Side-chain substitutions in a nanobody directed at MJ1132

The target is the UPF0058 protein MJ1132 from Methanocaldococcaceae.

Target sequence: MHKEQLMKLHQFFVYVVKEIMDDNLENTDNECKKLFKIYEMLDIRPHHIHRLKSEQKAAILLLSACVASYLANNMDNVPKNLAKKLEENAFKHLNSCKKNIIILEENENNGESAEKEE

Starting nanobody sequence: EVQLVESGGGVVQPGGSLRLSCAASGFYFKVNNLYWYRQAAGIERELIASITYDGTTDYVDSVKGRFTISRDNSENTMYLQMNSLRAEDTGLYYCAAGLPSSFRPTPTIDYWGQGTLVTVSS

Structure prediction before any mutation:
């Protein structure tokens, strides 16, 4: 997925989570609130053009984990562990951004990281 | 290039105080849980204090009331204030960091410091 598409998807999830939090605060579970607090503290924003693709992916995954946690607590057919898996994947991307090897690997794979992106 | 660098260790008399610092770089400090571990000679490294990304602290019983963990997100630094030091507090003190889990209470350690030596002379 191109970085511009990730940034648009990121913005979409910001709108979704904010609607959940603004209109349904009493129905928003503690895990969703914790996930959103982590997202806000990271300060990775949809229009931050200097953020890595892995940073944008991590932000999207955290917001997706918020949504998944909310749905699991408000609907019967949403898997209970989905939010946990999404959080784990978000942190995988954050940990990869912090290492010099992974930063160099992303730069080297600009044209050939299709397997990681698909 | 993640770095956790401890400082402030030294030699102190029983009943004395030390303040340890852990300077961090190369990772998202403000969203990590932070930890102090201690290793005395001949035993395994033990968790003694923790502070979550949102400021909640916890301590093992042997240091409660004597040690205070804190963090300064603007300086990317964690502290351990150690008061009323005892001979059994002698050891190598490590800072550690790990991303939180909203779904598990178990600590996850992603990064370790090198350690700073604290000697409480008896």
């Amino acid at each position: 997925m191109h970085k511009e598409q990730l940034m648009k998807l990121h913005q979409f999830f910001v709108y979704v989570v904010k609607e959940i939090m603004d209109d349904n605060l009493e129905n928003t579970d503690n895990e969703c609130k914790k996930l959103f607090k982590i997202y806000e503290m990271l300060d990775i924003r949809p229009h931050h053009i200097h953020r890595l693709k892995s940073e944008q992916k991590a932000a999207i995954l955290l917001l997706s984990a918020c949504v998944a946690s909310y749905l699991a607590n408000n609907m019967d057919n949403v898997p209970k562990n989905l939010a946990k898996k999404l959080e784990e994947n978000a942190f995988k991307h954050l940990n990869s951004c912090k290492k010099n090897i992974i930063i160099l690997e992303e730069n080297e794979n600009n044209g050939e990281s299709a397997e990681k992106e698909e | 290039e993640v770095q956790l660098v401890e400082s402030g260790g030294g030699v102190v008399q029983p009943g004395g105080s030390l303040r340890l610092s852990c300077a961090a770089s190369g990772f998202y400090f403000k969203v990590n849980n932070l930890y102090w571990y201690r290793q005395a000679a001949g035993i395994e490294r033990e968790l003694i204090a923790s502070i979550t990304y949102d400021g909640t602290t916890d301590y093992v019983d042997s240091v409660k009331g004597r040690f205070t963990i804190s963090r300064d997100n603007s300086e990317n630094t964690m502290y351990l204030q150690m008061n009323s030091l005892r001979a059994e507090d002698t050891g190598l003190y490590y800072c550690a960091a790990g991303l939180p889990s909203s779904f598990r209470p178990t600590p996850t350690i992603d990064y370790w410091g090198q350690g700073t030596l604290v000697t409480v002379s008896s």

All structures and binding effects described here are inferred by computation, not measured.

The first round tests p.Pro100Arg in the nanobody's CDR3, and predicted binding goes down sharply. Pro100 rests against target Ile38, whereas the arginine variant has no reliable placement. A long, charged side chain may be hard to accommodate in this version of the loop. The starting design remains the running best.

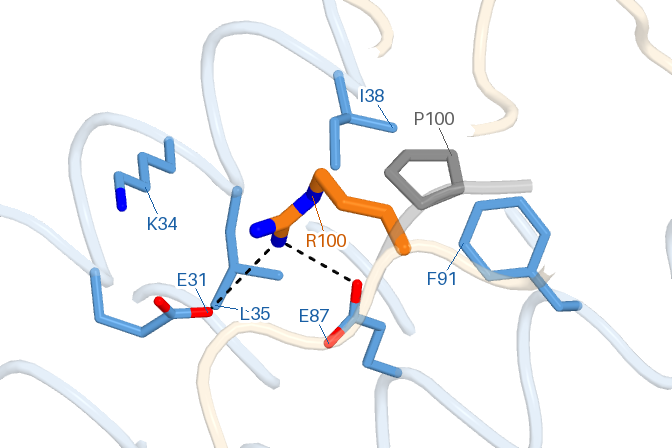
The p.Pro100Arg site, with the old side chain in gray, the new one in orange and target residues, including Lys34, Ile38 and Phe91, in blue. In every panel, a dashed line is a polar contact in that particular model; some don't hold up in repeat predictions, and the text doesn't count them.

For p.Asp110Ala in CDR3, the result is much poorer predicted binding. Asp110 only grazes target Asn95, yet without it the complex cannot be modelled with confidence. So marginal a contact does not explain the loss.

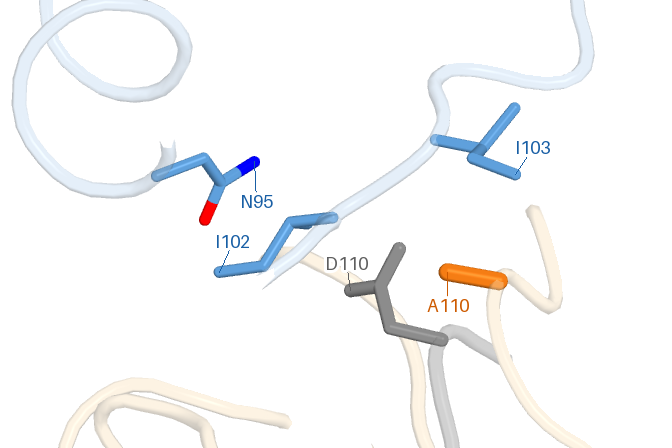
Mutation p.Asp110Ala beside target Asn95, Ile102 and Ile103.

The CDR3 mutation p.Ser102Trp can be read as a downgrade to modelled binding. Ser102 lies against target Leu35 and hydrogen-bonds to target Glu87 through both backbone and side chain. Tryptophan gives no dependable pose, plausibly because it lacks the hydroxyl and needs far more room.

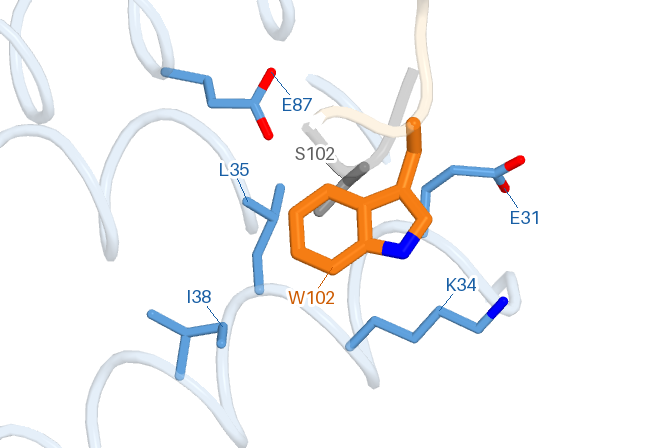
Mutation p.Ser102Trp with target Leu35, Ile38 and Glu87.

Next, p.Phe103Asn in CDR3 seems to diminish predicted affinity greatly. Phe103 nestles among target Glu31, Leu35, Ala83, Lys84 and Glu87. A small polar amide probably cannot fill this space between helices, and the variant's position is uncertain.

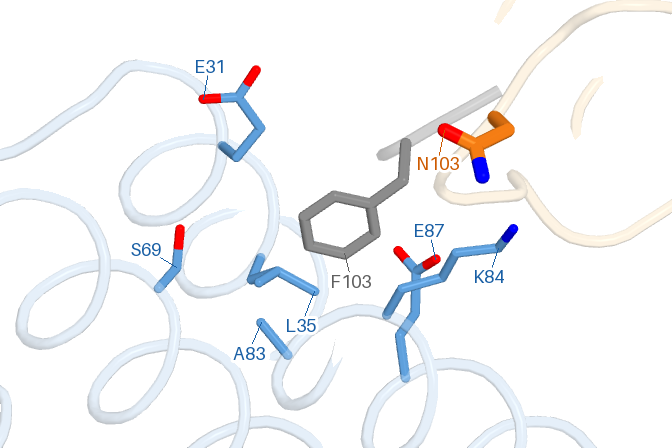
Mutation p.Phe103Asn, laid onto the earlier design's pose, with target Glu31, Leu35, Ala83, Lys84 and Glu87.

With p.Arg104Ser in CDR3, predicted binding goes up. Arg104 holds a positive charge near target Lys84, while serine makes no lasting contact, so relief of repulsion is the likely benefit. Although binder Phe27 loses contact with target Lys98, and binder Ser101 its hydrogen bond to target Glu87, this variant becomes the running best.

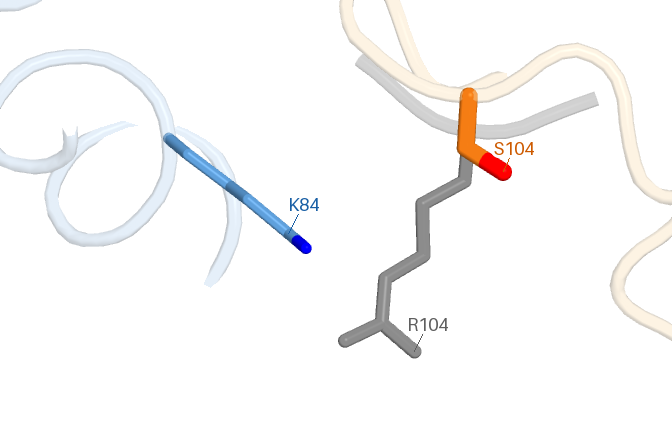
Mutation p.Arg104Ser near target Lys84.

Repeating p.Pro100Arg with Ser104 in place yields much poorer computed binding. Proline here touches target Ile38 and Phe91, and arginine again leaves the pose unresolved. Removing the charge at binder position 104 is evidently not enough to admit it.

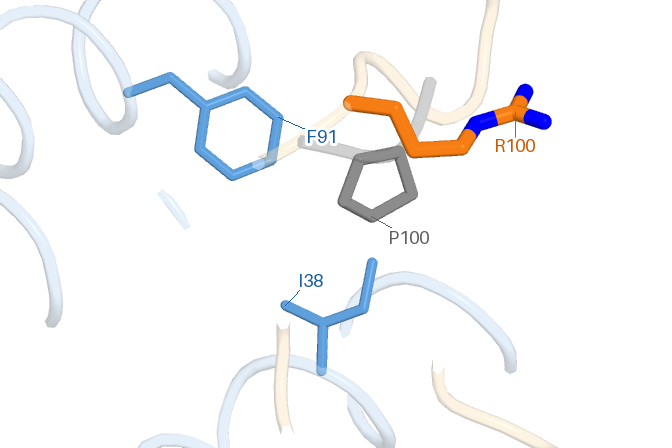
Mutation p.Pro100Arg with target Ile38 and Phe91.

In CDR1, p.Tyr28Ile amounts to a large downgrade in predicted binding. Tyr28 contacts target Leu42, Leu94 and Cys97 and hydrogen-bonds to target Glu55. Isoleucine is hydrophobic but offers neither ring nor hydroxyl, which may be why no convincing complex emerges.

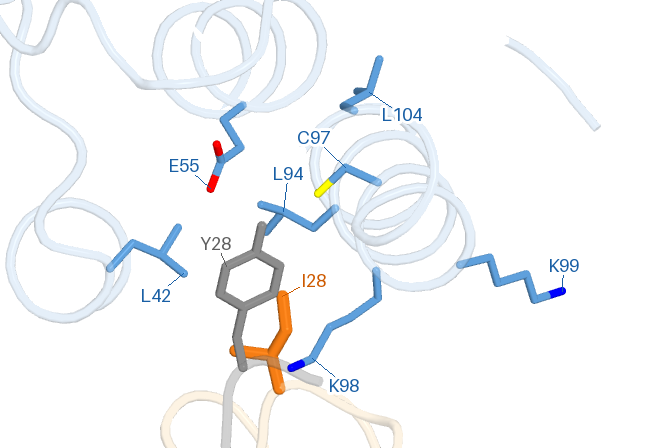
Mutation p.Tyr28Ile with target Leu42, Glu55, Leu94 and Cys97.

Back in CDR3, p.Pro100Trp appears to weaken modelled affinity severely. Proline's contacts with target Ile38 and Phe91 give way to an uncertain pose, suggesting that extra hydrophobic bulk is not what this position needs.

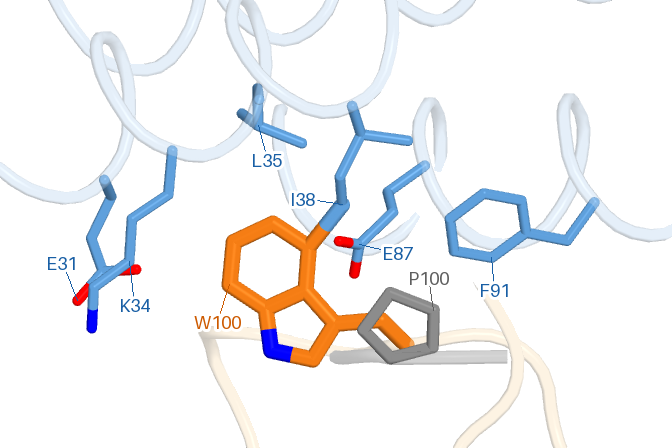
Mutation p.Pro100Trp with target Lys34, Leu35, Ile38 and Phe91.

With p.Phe103Arg, predicted binding falls steeply. The phenyl ring's packing around target Leu35 and Ala83 is replaced by no trustworthy arrangement, even though target Glu31 and Glu87 might attract a cation. Taken with the asparagine result, this points to a need for nonpolar packing.

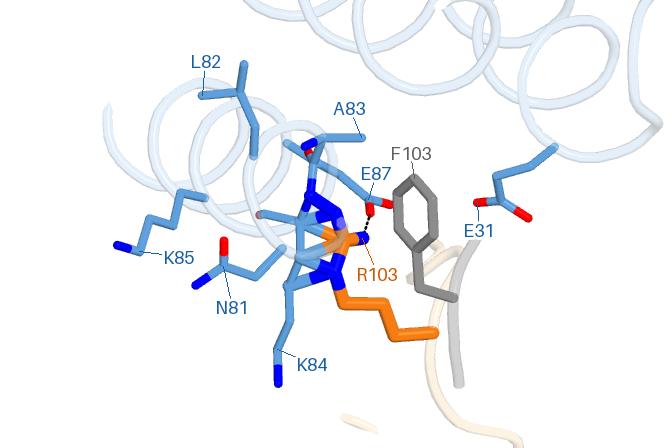
Mutation p.Phe103Arg with target Glu31, Ala83, Lys84 and Glu87.

The outcome of p.Tyr28Leu is far poorer expected binding. Like isoleucine, leucine cannot reproduce tyrosine's hydrogen bond to target Glu55, and the nanobody is not reliably placed. Neither round separates the value of the hydroxyl from that of the ring.

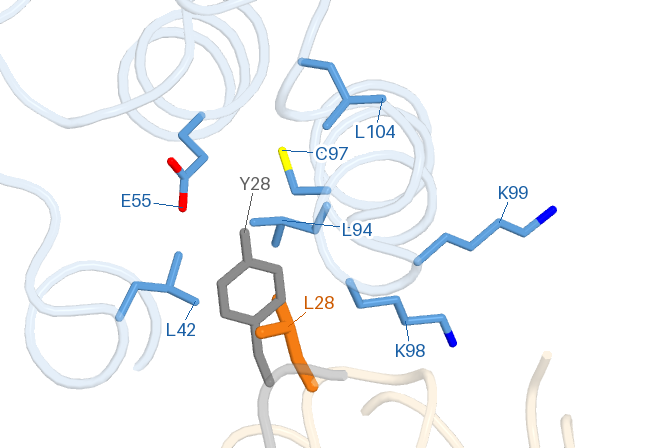
Mutation p.Tyr28Leu with target Leu42, Glu55, Leu94 and Cys97.

The CDR3 mutation p.Leu99Gly counts as a major downgrade to computed binding. Leu99 leans on target Phe91, which glycine scarcely reaches, and a new contact between binder Val31 and that ring does not compensate. Lost packing and a more flexible loop may both contribute.

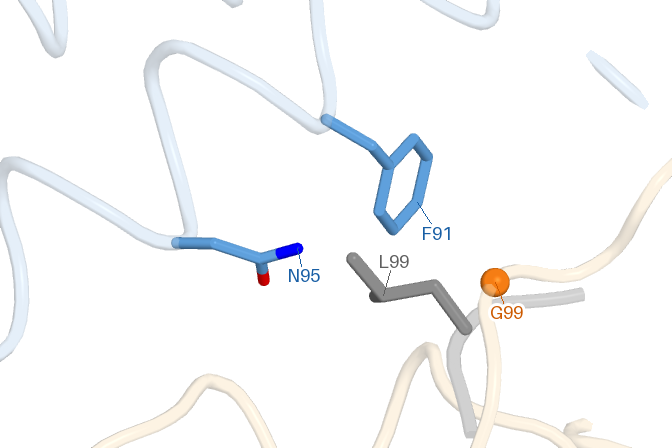
Mutation p.Leu99Gly with target Phe91 and Asn95.

At the same position, p.Leu99Lys seems to leave predicted affinity roughly intact. Lysine also lies against target Phe91, presumably through its methylene groups, so reaching the ring appears to matter more than being uncharged. The running best keeps Leu99.

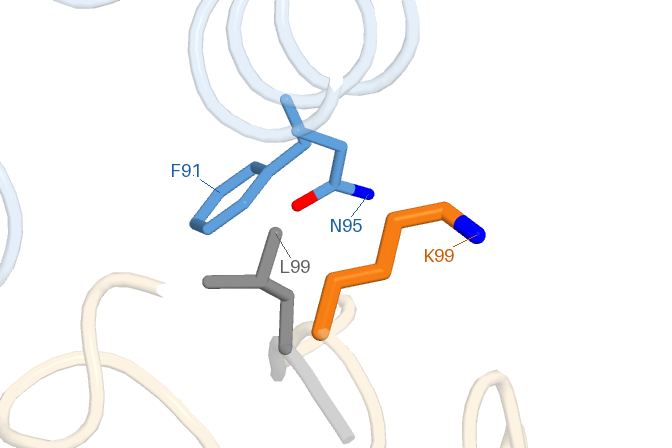
Mutation p.Leu99Lys with target Phe91 and Asn95.

When p.Asp110Ala is tried on the Ser104 background, predicted binding goes down, though less steeply than before. The aspartate's glancing contact with target Asn95 disappears, and alanine forms no stable replacement. The contacts again say little about the cause.

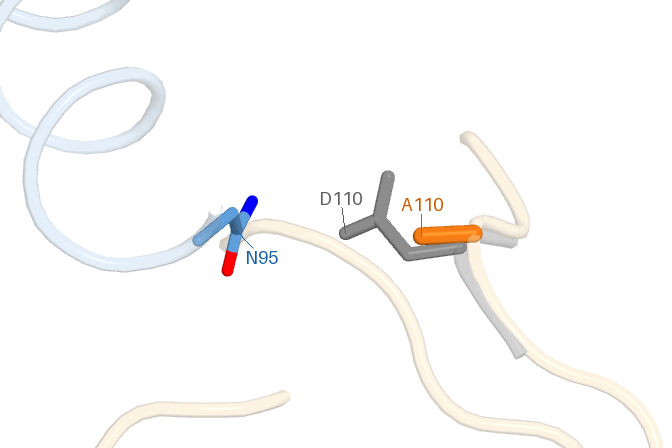
Mutation p.Asp110Ala near target Asn95.

For p.Asp110Arg, the verdict is much poorer modelled binding. A faint contact with target Asn95 gives way to an undetermined pose. Since both removing and reversing the charge are unfavorable, the carboxylate may support the loop's shape or the local charge balance.

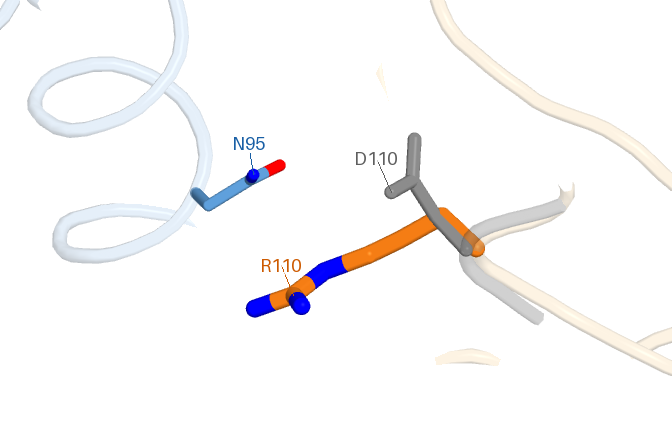
Mutation p.Asp110Arg near target Asn95.

In CDR1, p.Asn33Asp can be regarded as an upgrade to predicted binding. Neither residue touches the target consistently, so the effect is presumably indirect. Binder Tyr53 gains contacts with target Lys34 and Lys37, and binder Leu99 with target Leu94. Meanwhile, binder Pro100 leaves target Ile38 and Phe91, and binder Ser102 leaves target Leu35. The added negative charge may suit the lysine-bearing target helix. Asp33 joins Ser104 in the running best.

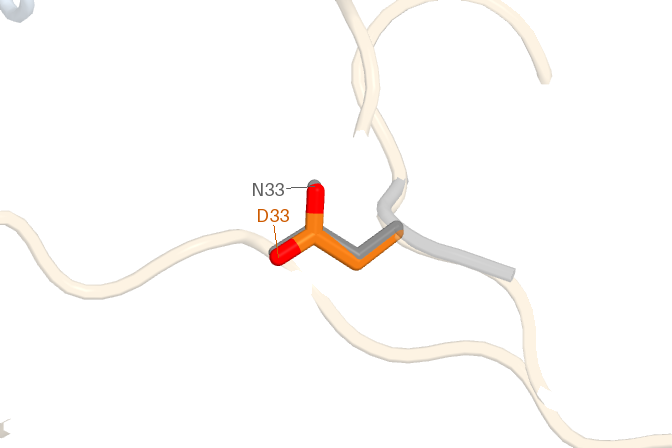
Mutation p.Asn33Asp, with no target residue close enough to be drawn.

On this background, p.Pro100Arg seems to enhance predicted affinity, and it is carried forward. Proline's packing against target Lys34 is replaced by a positive charge near that same lysine, which hardly explains a gain. Binder Ser102 recovers target Leu35 but loses target Glu31, and binder Ser101 loses a backbone hydrogen bond to target Lys34. Only Asp33 distinguishes this round from the previous attempt with arginine, so it may make the mutation acceptable by offsetting the charge or shifting the loop.

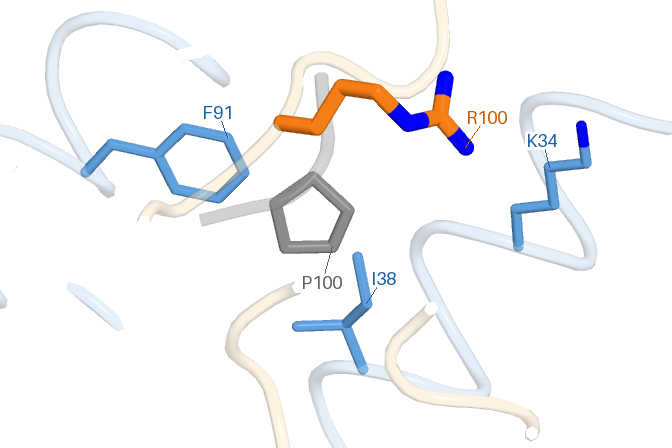
Mutation p.Pro100Arg with target Lys34, Ile38 and Phe91.

With p.Arg100Val, predicted binding drops sharply. Valine removes the like charge beside target Lys34, yet no credible pose results. Arginine apparently contributes something that its direct target contacts do not reveal, and it stays in the running best.

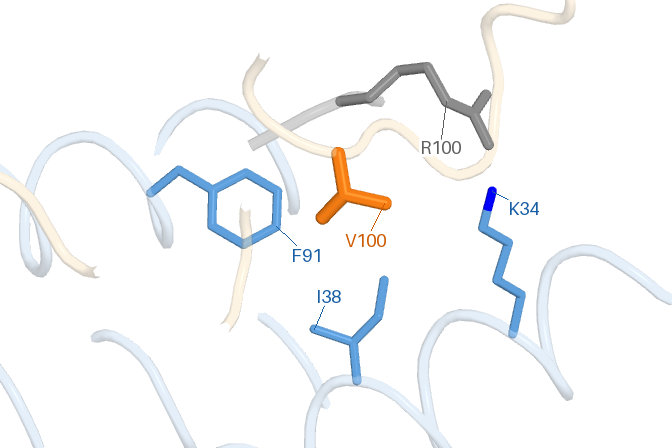
Mutation p.Arg100Val with target Lys34, Ile38 and Phe91.

The best design overall is p.Asn33Asp/p.Pro100Arg/p.Arg104Ser, which has a confidently modelled interface and is predicted to bind far better than the start.

Final nanobody sequence: EVQLVESGGGVVQPGGSLRLSCAASGFYFKVNDLYWYRQAAGIERELIASITYDGTTDYVDSVKGRFTISRDNSENTMYLQMNSLRAEDTGLYYCAAGLRSSFSPTPTIDYWGQGTLVTVSS

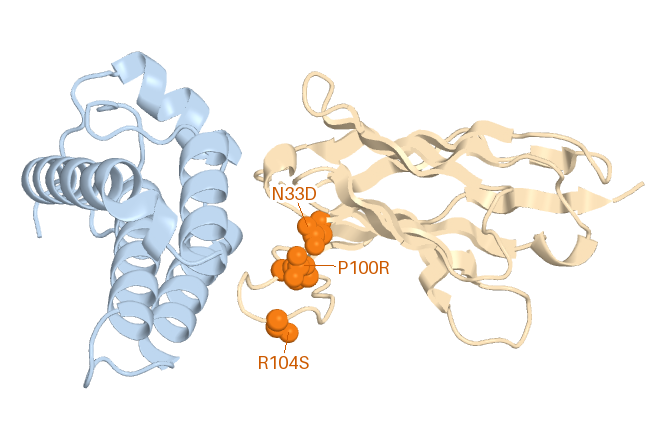
The whole final complex, with the target in pale blue, the nanobody in pale orange and the side chains that differ from the start as orange spheres.

Against this largely helical site, the predictions favor a binder with two aromatic anchors. Tyr28 lies on target Leu42 and Leu94 while hydrogen-bonding to target Glu55, and Phe103 fills the space around target Leu35 and Ala83. They also favor a small polar Ser102, which joins binder Ser101 in hydrogen-bonding to target Glu87, and a side chain at binder position 99 long enough to reach target Phe91. Aspartate is preferred at binder position 110, where in the final model it hydrogen-bonds to target Asn95. Binder Val31 and Tyr53 cover target Ile38 and Met41, although no round tests them.

As for charge, the predictions favor serine over arginine at binder position 104, near target Lys84, and aspartate over asparagine at position 33. Arginine at position 100 is favored only once Asp33 is present, so a mutation rejected on one background can merit another test on the next. The binder changes they disfavor are aliphatic replacements for Tyr28, polar or charged replacements for Phe103, glycine at 99, tryptophan or valine at 100, tryptophan at 102 and loss of the acid at 110.